Client: My target is a bacterial Roadblock/LAMTOR2 domain-containing protein: MQQLPGVTSVGIVSGAGQLVTSNPPMEAEVGNVAMSMFANLGVQIKRMQRGTLKRILLETEQGITLLSGLADGSLMVVFVNSTDGFNLSKLMETAASL

My starting nanobody, numbered sequentially along the chain, is: DVQLVESGGGLVQAGGSLGLSCAASGTTSSFNIMGWYRQAPGKQREMVATSYPGGVTNYADSAKGRFTISRDNAKNTVYLQMNSLKPEDTAVYYCNYIDLSRILGRPNYWGQGTQVTVSS

In silico complex, binder last:
């Protein structure tokens, strides 16, 4: 139960958009792309008076991508390529605890 | 489970230095974030410094140039060297450990805190 099938990779992106670490390795451009999305949506969410953006969940042709803000201003990036049987509720619960 | 033990807090005069340490034990992994946060009376807890796998670090503006985070991966221990201390650095300092290899388990741990008091 502590690890669910389908989590493909985890990476950390700095506030400046640098992919700091990942396991397994991610392409470096993931860092800038992920942080740009998070920062841009964060600004728009504040304009809508909905407060601070905490995380973005994306469903794409390749699976699920989660971008989740960490307390130090960095961004956790999670890819889930195989969604069959994947417990998304557990992933979101874990992300909320960080 | 992971246990965190902070040490090194105490009373120091303004302008002085103090070193904190935090040892992680239990079911640790090498794919983790360790960091230091602090909370002064009447204030919210704030990030001071974090350390990522591969040696990358991040500092709050209030800490840059004065504080240095470092780690010893063999001992699962993170350190905070605090120089040029000011009375406004007075706070309880907390160690944080996030196990990135177990994000679907229990990844997030906090220490009990160590008091740092900087006198004028």
């Amino acid at each position: 139960m502590q690890q669910l099938p389908g989590v493909t990779s985890v990476g950390i992106v700095s506030g400046a958009g640098q992919l700091v670490t990942s396991n397994p390795p991610m392409e470096a451009e993931v860092g800038n792309v992920a942080m740009s999305m998070f920062a841009n949506l964060g600004v728009q969410i504040k304009r809508m008076q909905r407060g601070t953006l905490k995380r973005i969940l994306l469903e794409t042709e390749q699976g699920i991508t989660l971008l989740s803000g960490l307390a130090d201003g960095s961004l956790m990036v999670v890819f889930v390529n195989s969604t069959d049987g994947f417990n998304l509720s557990k992933l979101m619960e874990t992300a909320a605890s960080l | 489970d992971v246990q965190l033990v902070e040490s090194g807090g105490g009373l120091v005069q303004a302008g002085g230095s103090l070193g904190l340490s935090c040892a992680a034990s239990g079911t640790t992994s090498s794919f983790n974030i360790m960091g230091w946060y602090r909370q002064a009376p009447g204030k919210q807890r704030e990030m001071v410094a974090t350390s990522y796998p591969g040696g990358v670090t991040n500092y709050a503006d209030s800490a840059k140039g004065r504080f240095t985070i470092s780690r010893d991966n063999a001992k699962n221990t993170v350190y905070l060297q605090m120089n040029s201390l000011k009375p406004e650095d007075t706070a309880v300092y907390y160690c944080n450990y996030i196990d990135l290899s177990r994000i679907l388990g229990r990844p997030n741990y906090w220490g009990q805190g160590t008091q740092v008091t900087v006198s004028s």

How does it sit?

Consultant: The nanobody's CDR1 lies against target V10, I12 and T21 through N23. CDR2 meets V20, T21 and the D72 loop, which the framework also touches. CDR3 reaches the helix carrying K90, L91 and T94. All structures and outcomes here are computed, not measured, so real binding may differ.

Client: What about I103V in CDR3? The isoleucine contacts target V10 and T94.

Consultant: That substitution is predicted to weaken binding greatly. Valine keeps the backbone hydrogen bond to T94 and touches V7 and V10, but no longer packs against T94. It probably underfills the space.

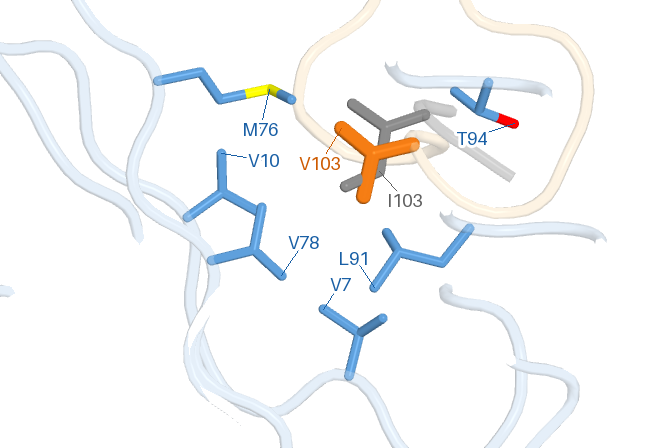
I103V near target V10 and T94, with the old side chain gray, the new one orange and target residues blue. Each close-up shows one of several predicted models, with close polar atoms joined by dashes; a bond that most other predictions lack is treated as absent in the text.

Client: And Y52E? This CDR2 tyrosine rests on target I12 and V20 and hydrogen-bonds to D72 and S74.

Consultant: The variant scores far below the parent sequence and has no reliable docking position. Glutamate likely suffers from losing the ring and bringing negative charge near D72.

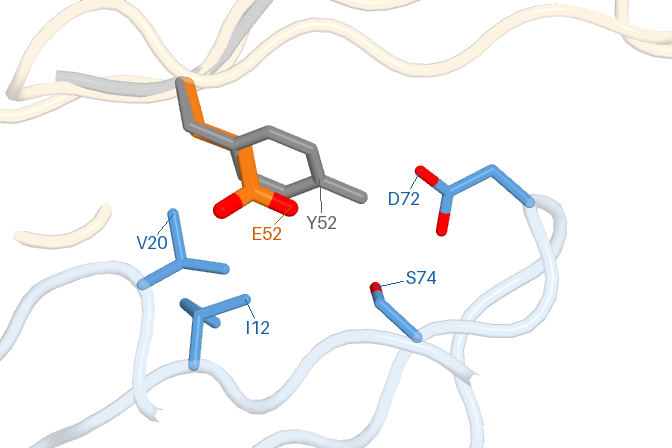
Y52E overlaid on the earlier pose, with target I12, V20, D72 and S74.

Client: What does L104W do? The CDR3 leucine sits among target L4, V7, F86, K90 and L91.

Consultant: It is expected to hurt badly. Tryptophan hydrogen-bonds to T8 and touches V80, F86 and L91, but gives up L4, V7 and K90. Its broad ring may not fit the hollow that leucine occupies.

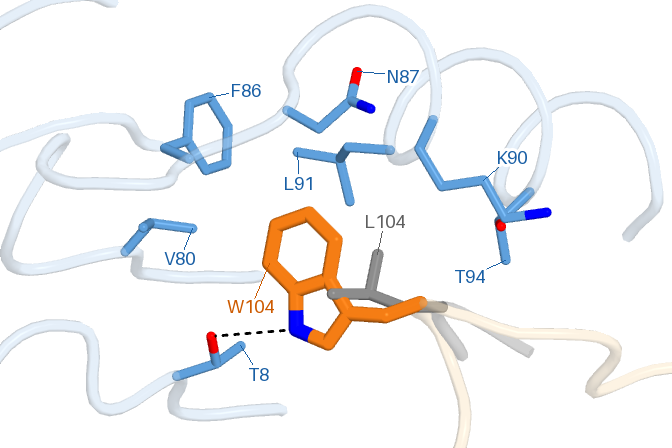
L104W with target T8, V80, F86 and L91.

Client: How about T50E, where CDR2's threonine touches and hydrogen-bonds to target D72?

Consultant: This is a much poorer predicted binder, and its placement is uncertain. Swapping a hydroxyl donor for a carboxylate plausibly turns attraction to D72 into repulsion.

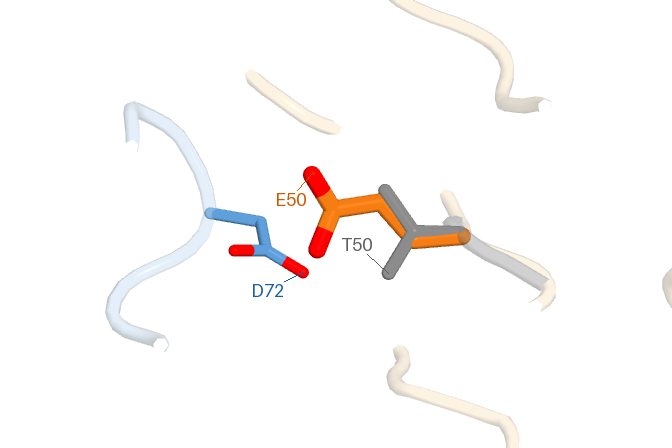
T50E overlaid on the earlier pose, beside target D72.

Client: P53 in CDR2 leans on target T21. What happens with P53F?

Consultant: It scores far below the parent sequence. Phenylalanine reaches I12, T21 and S22 and makes a backbone hydrogen bond to T21. However, binder F31, Y52 and L100 lose contact with S22, V20 and I12 respectively, suggesting that the ring crowds its neighbors.

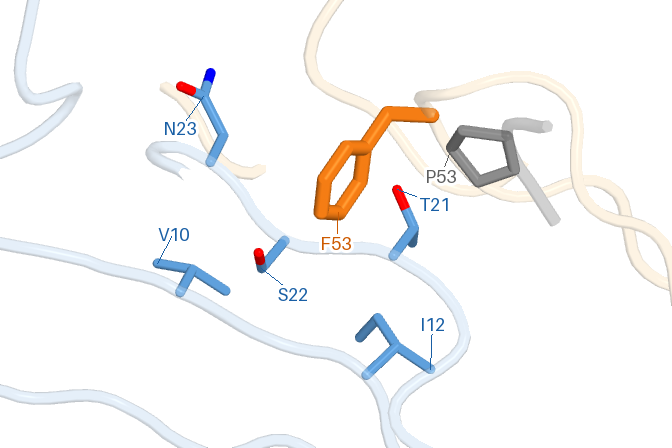
P53F with target I12, T21 and S22.

Client: And L100M, at the CDR3 leucine touching target I12?

Consultant: It is predicted to weaken binding. Methionine keeps I12, adds M76 and makes a backbone hydrogen bond to Q3, so the contacts don't explain the decline.

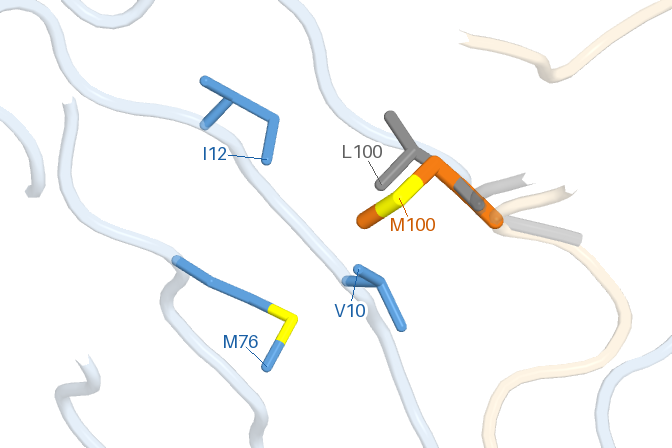
L100M with target V10, I12 and M76.

Client: What about F31G? That CDR1 ring covers target V10, T21, S22 and N23.

Consultant: Expect it to hurt considerably. Glycine makes no lasting contact, the nanobody shifts, and its L104 leaves target L4 and V7. The ring appears to anchor the wider interface.

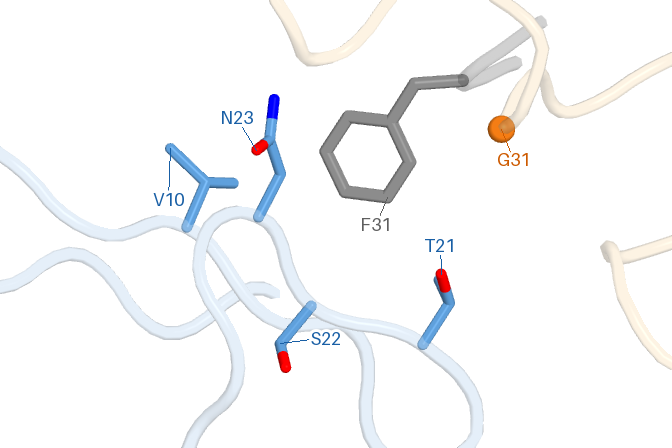
F31G with target V10, T21, S22 and N23.

Client: Y52 touches target I12, V20, D72 and S74. How does Y52H fare?

Consultant: It scores about level with the parent sequence, which stays unchanged. Histidine retains only the hydrogen bond to D72, while binder I33 loses I12 and N58 loses its bond to the D72 backbone. Alongside the glutamate result, this suggests that a ring able to donate to D72 matters more than tyrosine's other contacts.

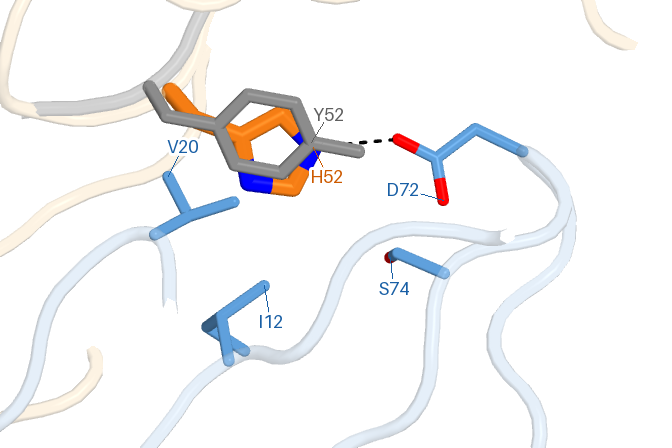
Y52H with target I12, V20, D72 and S74.

Client: And V56G, where CDR2's valine rests against target V20?

Consultant: That is predicted to strengthen binding, so it joins the parent sequence. Glycine only grazes V20, and binder Y52 loses its hydrogen bond to S74. The contacts don't account for the gain, though glycine may let the CDR2 turn relax.

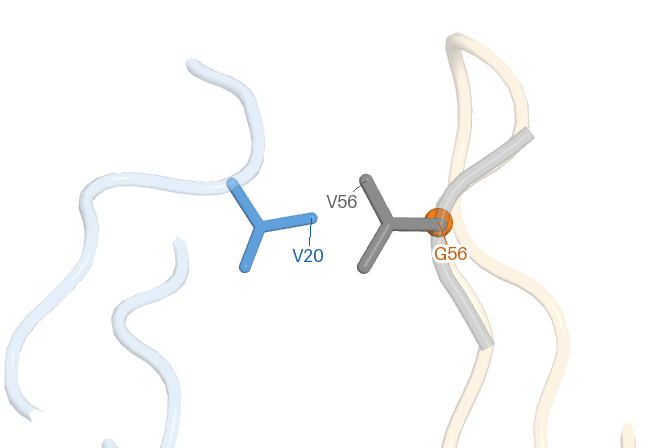
V56G beside target V20.

Client: What about I103L? In this parent sequence, the isoleucine's steady contact is a backbone hydrogen bond to target T94.

Consultant: The variant is a better predicted binder, and the parent sequence now carries V56G+I103L. Leucine keeps that bond and nestles against V10, M76, L91 and T94, while binder G105 gains a backbone hydrogen bond to K90. Branching farther from the backbone than isoleucine or valine probably lets it fill this hydrophobic pocket better.

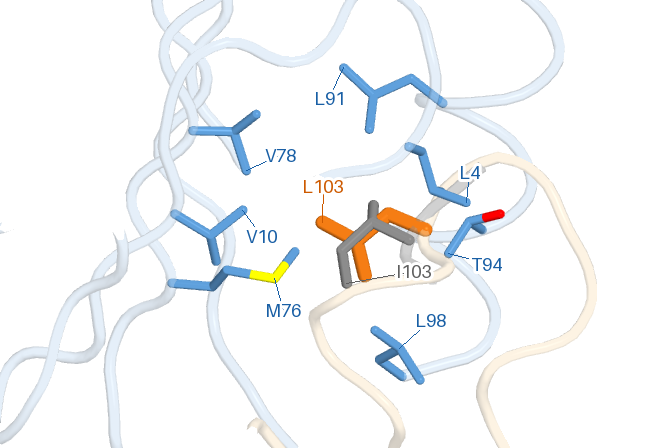
I103L with target V10, M76, L91 and T94.

Client: How does G56I compare, given that the glycine just brushes target V20?

Consultant: It scores below the parent sequence. Isoleucine restores packing against V20, and binder Y52 regains its bond to S74. Both valine and isoleucine trail glycine, so a branched side chain may strain this turn more than those contacts repay.

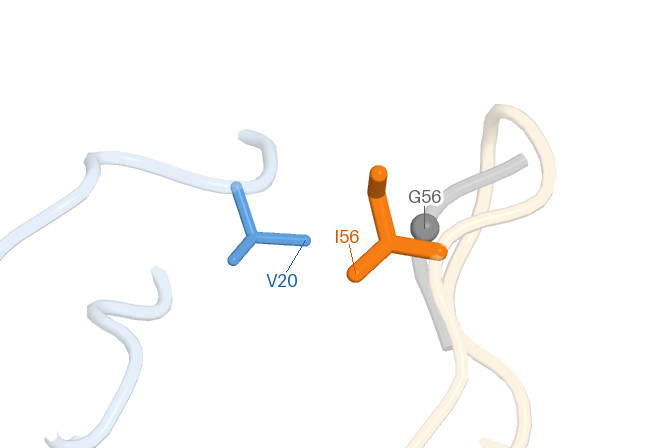
G56I beside target V20.

Client: N58 in CDR2 hydrogen-bonds to both the backbone and side chain of target D72. What does N58F do?

Consultant: It is predicted to weaken binding sharply. Phenylalanine touches A71 but cannot replace either bond, which is the likely cost. Binder I33, P53 and N108 also lose their holds on I12, T21 and S97 respectively.

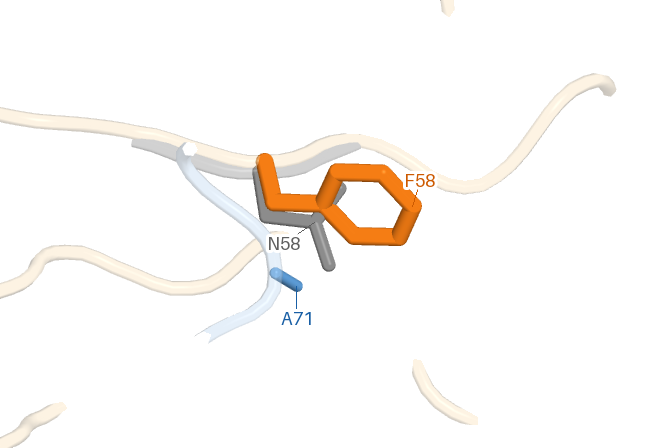
N58F near target A71, with the old binder overlaid on the new pose.

Client: And N58K, replacing that same partner of D72?

Consultant: It is a far poorer predicted binder too. Despite its positive charge, lysine settles against A71 without pairing with D72. The nanobody shifts, and framework Y37 and M47 lose A71 and D72. Asparagine's short amide seems to supply a geometry that neither replacement matches.

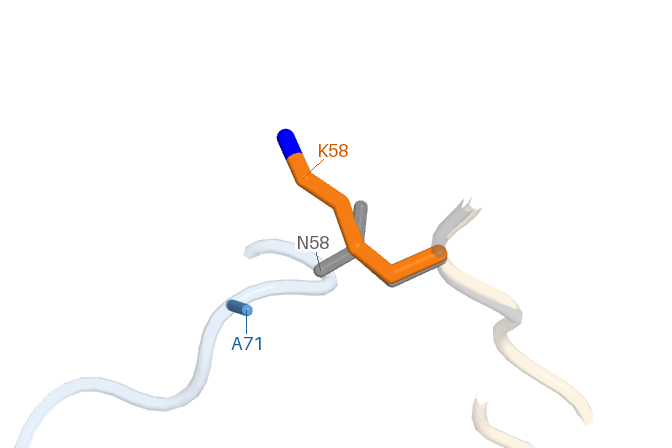
N58K near target A71, with the old binder overlaid on the new pose.

Client: L100 now touches target V10 as well as I12. What does L100M do in this setting?

Consultant: Again, it is expected to hurt. Methionine keeps both contacts and adds M76, leaving no obvious explanation. Its more flexible chain may cost more to hold in place.

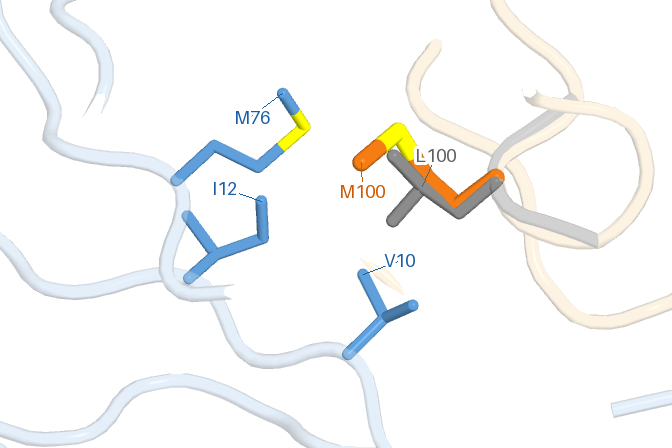
L100M in the updated parent sequence, with target V10, I12 and M76.

Client: What about R102I? That CDR3 arginine has no persistent contact with the target.

Consultant: The variant scores below the parent sequence. Isoleucine only skims L4, and binder G105 loses its bond to K90. Arginine may support the loop's shape or simply suit an exposed position better.

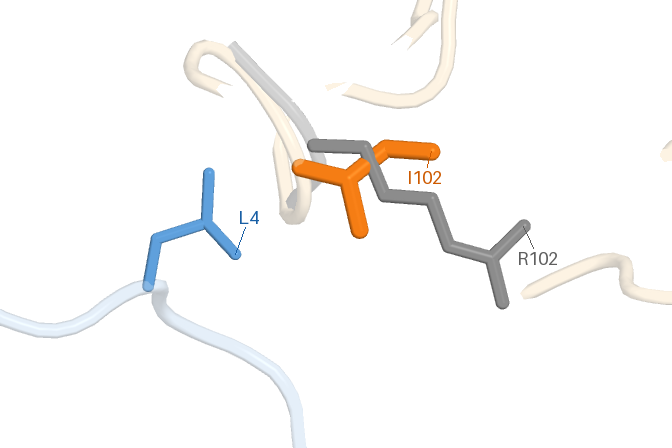
R102I near target L4.

Client: And L103G? The leucine lies against target V10, M76, L91 and T94.

Consultant: That is expected to hurt greatly. Glycine makes only glancing contacts with M1, Q3, L4, K90 and T94. Binder L100 gains backbone bonds to M1 and Q2 but loses V10, and L104 loses F86 and K90. Emptying the pocket probably unseats CDR3.

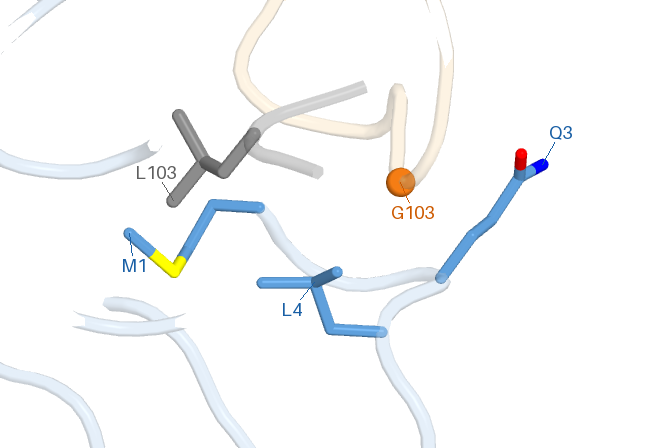
L103G with target M1, Q3 and L4, with the old binder overlaid on the new pose.

Client: Which design comes out best overall?

Consultant: V56G+I103L is a far better predicted binder than the starting design, with a confidently modelled interface. Its sequence is: DVQLVESGGGLVQAGGSLGLSCAASGTTSSFNIMGWYRQAPGKQREMVATSYPGGGTNYADSAKGRFTISRDNAKNTVYLQMNSLKPEDTAVYYCNYIDLSRLLGRPNYWGQGTQVTVSS

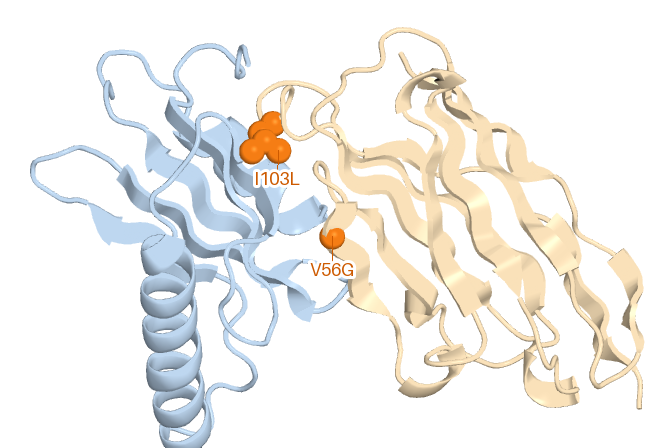
The final complex, with the target pale blue, the binder pale orange and the side chains that differ from the start as orange spheres.

Client: So what does this target want from a binder?

Consultant: The predictions favor well-fitted hydrophobic side chains across its nonpolar face: leucines at binder positions 100, 103 and 104, and phenylalanine at 31. Around target D72 they favor hydrogen-bond donors, namely T50, N58 and tyrosine or histidine at 52. They also prefer proline at 53, glycine at 56 and arginine at 102.

They argue against acids near D72, replacing N58 with a long or aromatic side chain, bulky rings at 53 or 104, and shrinking 31 or 103. Extra contacts alone, as with methionine at 100 or isoleucine at 56, do not make a better predicted binder.